The target is a DUF7344 domain-containing protein from Natronorubrum.

Target sequence: MTDRNVVGASDNTCTAISFDLLSDPCRQSIFQYVLQTRTDSVSFTELATNVGPRPASSAETDAESQALELELRHVHLPMLDDAGLLEYEPSTDRIRLDQSAFTDCLEDVHSTVTALQNASLEQSPPR

Starting nanobody, numbered sequentially along its chain: QVQLVETGGGLVQTGGSLRLSCKASGRVDGILSQGWFRQAPGKERDFVAKIGVISGRTTYADSVKGRFTISRDNASNMVYLLMNNLKPEDTAVYYCAALDWLSLLFFPASDYDYWGQGTQVTVSS

Backbone model:
Amino acid sequence: MTDRNVVGASDNTCTAISFDLLSDPCRQSIFQYVLQTRTDSVSFTELATNVGPRPASSAETDAESQALELELRHVHLPMLDDAGLLEYEPSTDRIRLDQSAFTDCLEDVHSTVTALQNASLEQSPPR
Amino acid sequence: QVQLVETGGGLVQTGGSLRLSCKASGRVDGILSQGWFRQAPGKERDFVAKIGVISGRTTYADSVKGRFTISRDNASNMVYLLMNNLKPEDTAVYYCAALDWLSLLFFPASDYDYWGQGTQVTVSS
Repeated sequence: MTDRNVVGASDNTCTAISFDLLSDPCRQSIFQYVLQTRTDSVSFTELATNVGPRPASSAETDAESQALELELRHVHLPMLDDAGLLEYEPSTDRIRLDQSAFTDCLEDVHSTVTALQNASLEQSPPR
Repeated sequence: QVQLVETGGGLVQTGGSLRLSCKASGRVDGILSQGWFRQAPGKERDFVAKIGVISGRTTYADSVKGRFTISRDNASNMVYLLMNNLKPEDTAVYYCAALDWLSLLFFPASDYDYWGQGTQVTVSS
């Protein structure tokens, strides 16, 4: 019952941690950007300009922008890189995006939820 | 915004085969997944099969595994359900459905966004 420490085995990147990846509004915004633009790469500056946990119409201060950039650099991009969704190289300011990895992550979450719902419905023993 | 039209339903004898087709048209560029569902009279709608538009990965309900095959032609936006070894319990209205990736970002258990009108499959003894 203490198997929480087994994460990141090869080829398990989108099955075991996909829910955690999608639980954060900033990471959800990154998914939306990547899937809407269908680009295979982006600069850090362009990404930081277009993503965030807030609606696009909200006013943004310099402090809020700097906080977002720190979160992207130190939390979100490393987390997505570790999961295999993108390649983040801080020294080059270039982010390479894997479109199929982003879609696989969404499909894995949906498949897991659907399977749990189906198992719940059909698991009554006969008579 | 997305229109789904099923064809290929009909009457077939037990043990027979049938192939359903689903044509997607309209704003199809956001579709992540397409699937088949069925609803027998007086019952809730049941999942049958689904396929990822980009990944090609397939998932089947246990009751149809080994008998049904879902496939997709990406160039034409056609999805097929090949149904072999049909049984009377497969009798239902079959629906094609499509799921937008945007819906999944906000609700992972989202129901499918777009549905066809359905096509009747009747398996006689």

All structures and binding effects here are computed estimates that no experiment has tested.

What would you expect G56D to do to binding, if anything?

Prediction: Probably nothing. Neither glycine nor aspartate at this CDR2 position makes steady contact with the target. The starting design remains the incumbent, the best so far.

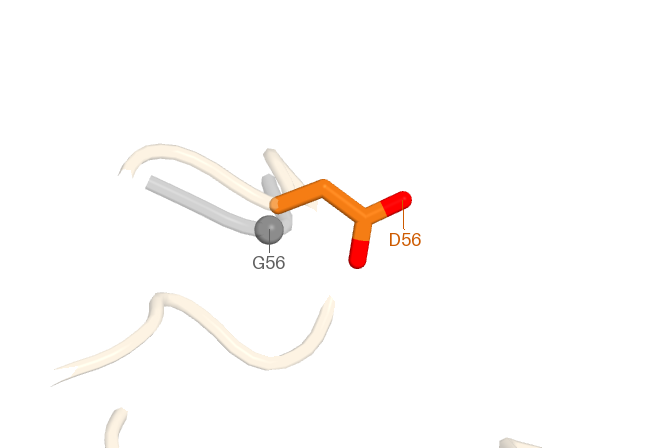
G56D, with no target residue near enough to draw; close-ups show old side chains gray, new ones orange and target residues blue. Only one of the repeated predictions is pictured each time, with dashes for its possible hydrogen bonds; the description keeps to bonds found in a majority of the models.

Assess whether G30R/K50P/L105Y/Y112E damages binding.

Prediction: It does; binding suffers, and the incumbent stays. Among the original contacts, Lys50 in CDR2 hydrogen-bonds to the target's His110 and Ser111, which proline cannot do. In CDR3, Leu105 rests against target Phe31 and Gln32, and Tyr112 against His110. The variant cannot be placed reliably, and no single edit can be blamed.

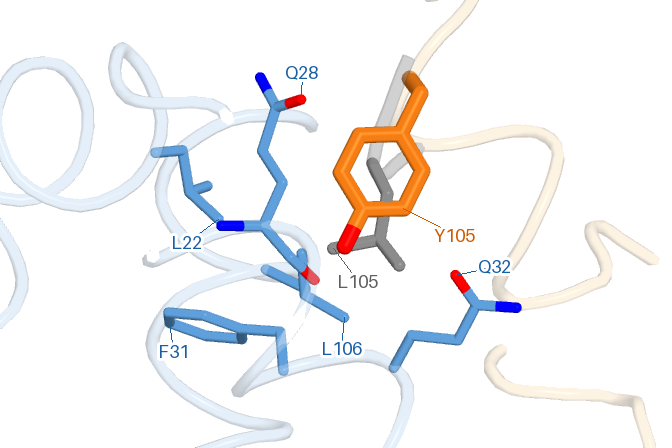
L105Y overlaid on the earlier pose, with target Leu22, Gln28, Phe31, Gln32 and Leu106.

Does W101I weaken the interaction between binder and target?

Prediction: Yes, it weakens the interaction. Trp101 in CDR3 lies against the target's helical Gln32, Leu35 and Gln36. The isoleucine variant's position is uncertain, but this patch may need a broad hydrophobic ring. Tryptophan stays.

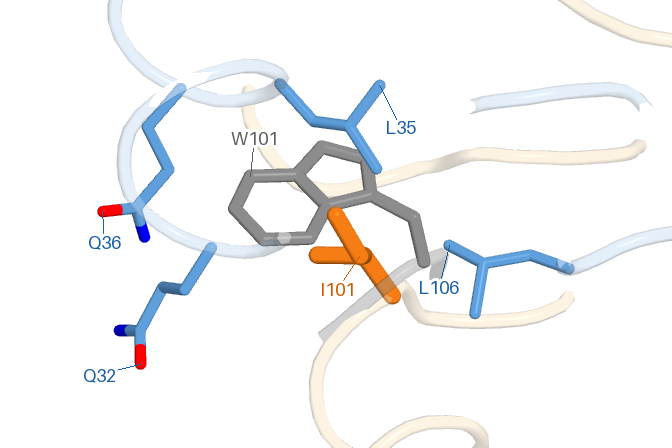
W101I with target Gln32, Leu35, Gln36 and Leu106.

How would you expect D29G/I54S/L102M/P108V to affect binding?

Prediction: Probably weaken it, so the incumbent stands. Asp29 in CDR1 makes a backbone hydrogen bond with target Arg38. Ile54 in CDR2 meets target Ser100 and Thr103, while CDR3's Leu102 and Pro108 meet Gln32 and Val109. Reduced packing or looser loops could be responsible, though no dependable binding geometry emerges.

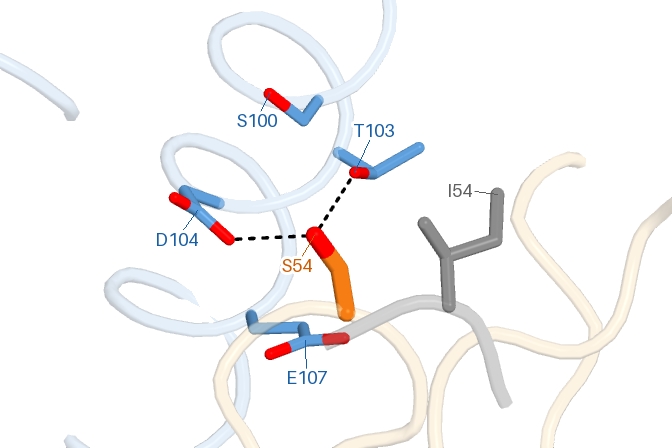
I54S with target Ser100, Thr103, Asp104 and Glu107.

Assess whether L105F damages binding.

Prediction: It does; binding suffers. Leucine fits against the target's Phe31 and Gln32, where a rigid ring may be too bulky. That is an inference, since the variant has no trustworthy placement. The edit is dropped.

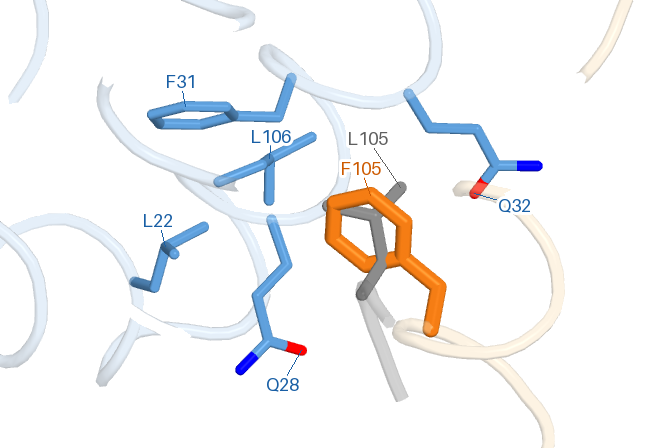
L105F with target Leu22, Gln28, Phe31, Gln32 and Leu106.

Does S55R weaken the interaction?

Prediction: Yes, it does, and serine stays. Ser55 in CDR2 hydrogen-bonds to target Glu107. Arginine looks complementary, but the binder's Arg57 already forms salt bridges with Glu107 and Asp108. A second long, positive side chain might crowd the site, although the variant's contacts are unresolved.

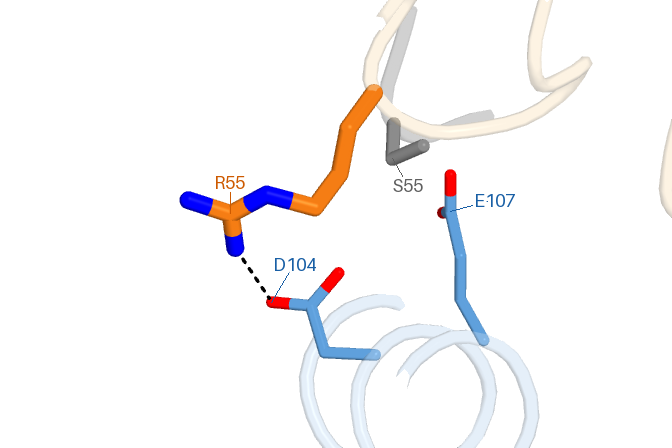
S55R with target Asp104 and Glu107.

What would you expect from D29Q/L32H/W101P/Y112D?

Prediction: Probably weaker binding, leaving the incumbent in place. Leu32 in CDR1 nestles against the target's Thr103, Leu106 and Glu107, and histidine is more polar. The edits also remove the rings that meet target Leu35 and His110. Any of these changes could matter, and how the variant would sit is unclear.

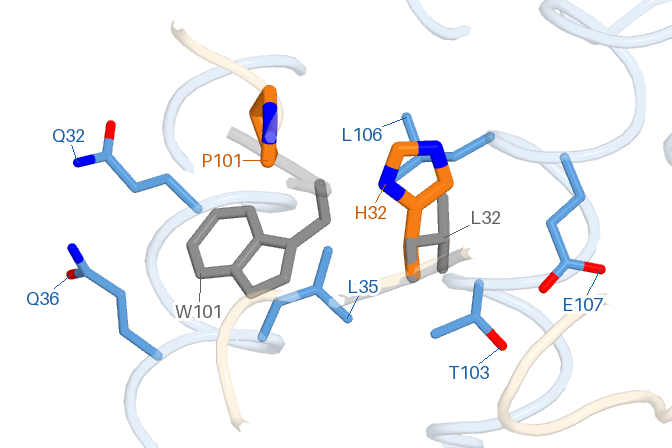
L32H/W101P overlaid on the earlier pose, with target Gln32, Leu35, Gln36, Thr103, Leu106 and Glu107.

Assess whether W101F/L105I/F106Y/D111E damages binding.

Prediction: It doesn't; binding improves, and this variant becomes the incumbent. All four edits lie in CDR3. Phe101 keeps the target's Leu35 and Gln36 but gives up Gln32. Ile105 retains Phe31 and Gln32, adds packing with target Gln28 and Leu106, and makes a backbone hydrogen bond with Gln28.

The binder's Phe106 only grazed Gln28 and Gln32, whereas tyrosine leans on Gln28 and hydrogen-bonds to Gln32, presumably through its hydroxyl. Position 111 has no steady contact before or after. This step alone cannot divide the credit.

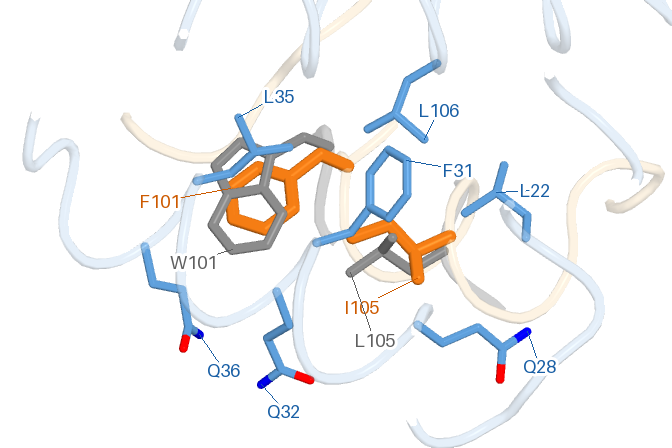
W101F/L105I with target Leu22, Gln28, Phe31, Gln32, Leu35, Gln36 and Leu106.

Does I105L weaken the interaction?

Prediction: Yes, it weakens the interaction. Leucine still touches the target's Phe31, Gln32 and Leu106 but loses both the packing and the backbone hydrogen bond with Gln28. This reversal isolates isoleucine's contribution: its branch near the backbone may hold the loop in a suitable shape. Ile105 is kept.

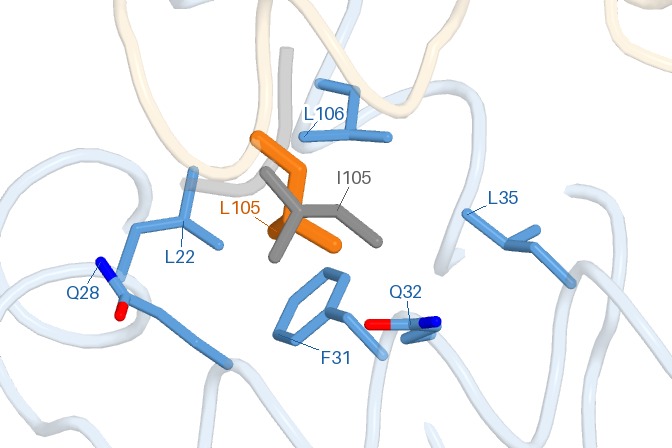
I105L with target Leu22, Gln28, Phe31, Gln32, Leu35 and Leu106.

What would you expect D29F to do to binding?

Prediction: Probably weaken it greatly, so aspartate stays. Asp29 makes a backbone hydrogen bond with Arg38 in a target loop. Phenylalanine replaces a negative charge beside that arginine with a bulky ring, which may cost attraction or disturb CDR1. No reliable complex is available to distinguish these explanations.

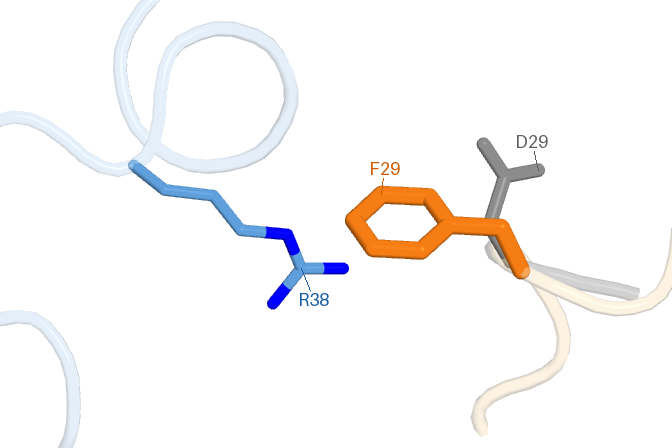
D29F overlaid on the earlier pose, with target Arg38.

Assess whether L99T/F101I/I105L/A109F damages binding.

Prediction: It does; binding suffers badly, and the incumbent holds. These CDR3 edits shorten Leu99, which rests on target His110, and enlarge Ala109, which skims target Val113 and Gln117. They also introduce Ile101 and Leu105, each unfavorable when tried alone. With the variant's orientation in doubt, the individual costs are unknown.

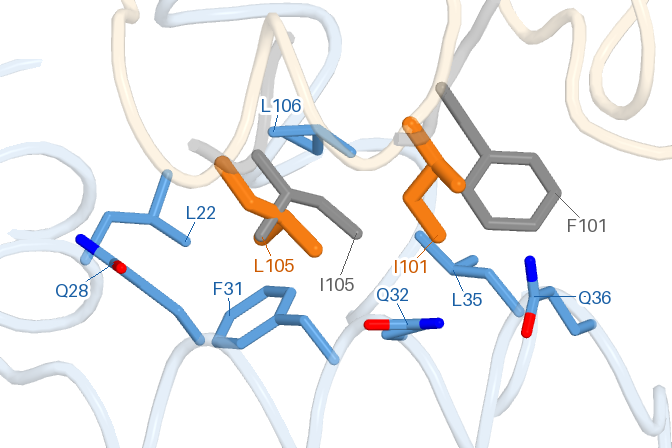
F101I/I105L with target Leu22, Gln28, Phe31, Gln32, Leu35, Gln36 and Leu106.

Does I54N/G56D/I105L/Y106I weaken the interaction?

Prediction: Yes, severely; the incumbent is unchanged. Ile54 only brushes the target at this stage, and G56D alone was neutral earlier. Suspicion falls on CDR3, where Leu105 previously lost target Gln28 and isoleucine cannot reproduce Tyr106's hydrogen bond to Gln32. The modeled placement is too uncertain to confirm this.

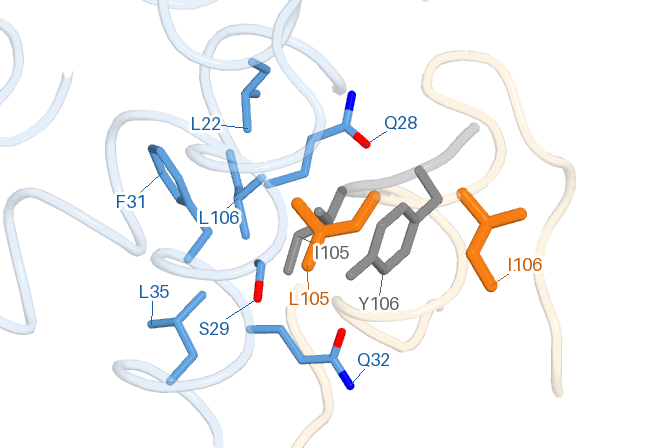
I105L/Y106I with target Leu22, Gln28, Ser29, Phe31, Gln32, Leu35 and Leu106.

How would you expect K50T/T59D/F101S/P108L to affect binding?

Prediction: Probably weaken it sharply, so none is adopted. The binder's Lys50 hydrogen-bonds to target Ser111 and lies along His110 and Thr114, a reach threonine probably lacks. Serine removes the ring covering target Leu35 and Gln36. Binder Thr59 and Pro108 make only glancing contacts. The variant finds no convincing fit, leaving the cause open.

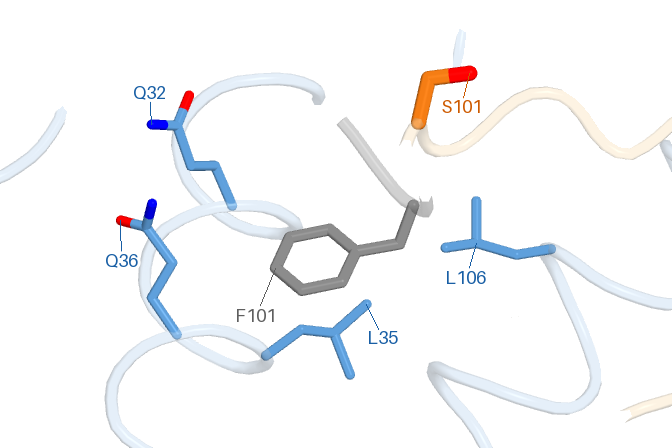
F101S overlaid on the earlier pose, with target Gln32, Leu35, Gln36 and Leu106.

Assess whether S33F/G52N/S55Y/F101H damages binding.

Prediction: It does; binding suffers heavily, and the incumbent remains. Ser33 in CDR1 hydrogen-bonds to target His110, Ser55 does so to Glu107, and Gly52 just reaches Glu107. All three grow larger, while the ring at 101 becomes more polar. Crowding is plausible, but the variant's arrangement on the target is undetermined.

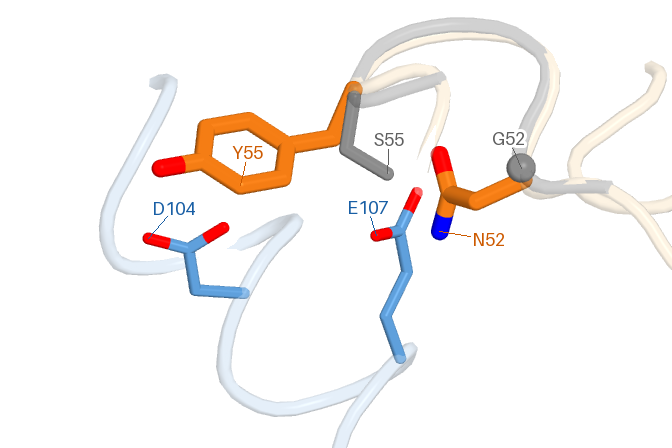
G52N/S55Y overlaid on the earlier pose, with target Asp104 and Glu107.

Does L104V weaken the interaction?

Prediction: No, the interaction tightens greatly, and this variant becomes the incumbent. Valine at this CDR3 position touches the target's Leu106 and His110, just as leucine did, so those contacts alone do not explain the gain. The binder shifts, however: Ile54 gains packing with target Ser100, Ser110 gains a backbone hydrogen bond with target His110, and Tyr112 leaves that histidine. The shorter side chain may let the binder settle more snugly.

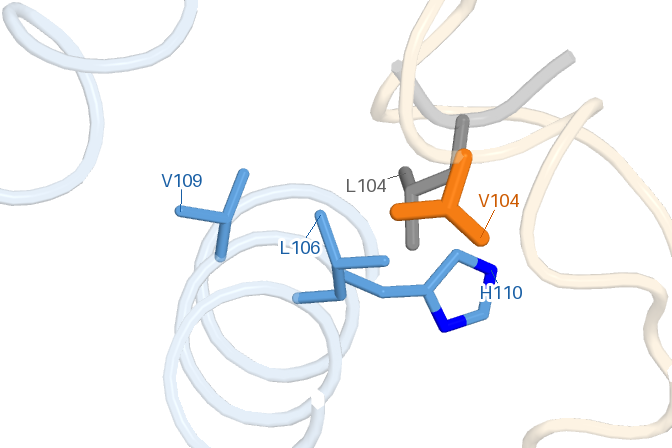
L104V with target Leu106, Val109 and His110.

The best design overall carries W101F/L104V/L105I/F106Y/D111E. It has a confidently modeled interface and is predicted to bind far better than the start.

Final sequence: QVQLVETGGGLVQTGGSLRLSCKASGRVDGILSQGWFRQAPGKERDFVAKIGVISGRTTYADSVKGRFTISRDNASNMVYLLMNNLKPEDTAVYYCAALDFLSVIYFPASEYDYWGQGTQVTVSS

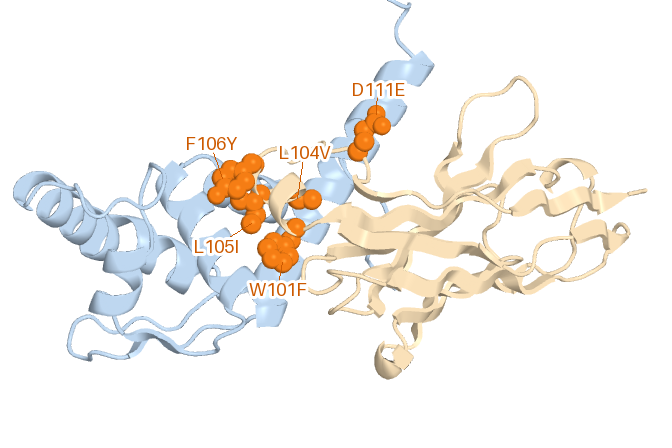
The final complex, target pale blue and binder pale orange, with side chains that differ from the start as orange spheres.

The predictions favor a closely fitted, largely hydrophobic CDR3 against the target's helices. Binder position 101 suits a hydrophobic aromatic ring over target Leu35 and Gln36. Compact, beta-branched side chains have the clearest support: valine at 104 against target Leu106 and His110, and isoleucine at 105 against Gln28, Phe31, Gln32 and Leu106. Tyr106 adds a hydrogen bond to Gln32, though it was never tested alone.

Around this core, the favored design keeps hydrophobic Leu32, Ile54, Leu99 and Leu102. Its polar contacts pair binder Asp29 with target Arg38, Lys50 with Ser111, and small Ser55 with Glu107, while Arg57 forms salt bridges with the target's Asp104, Glu107 and Asp108.

The predictions argue against phenylalanine at binder position 29, arginine at 55, isoleucine at 101, and leucine or phenylalanine at 105. On this surface, shape appears to matter more than added bulk or charge.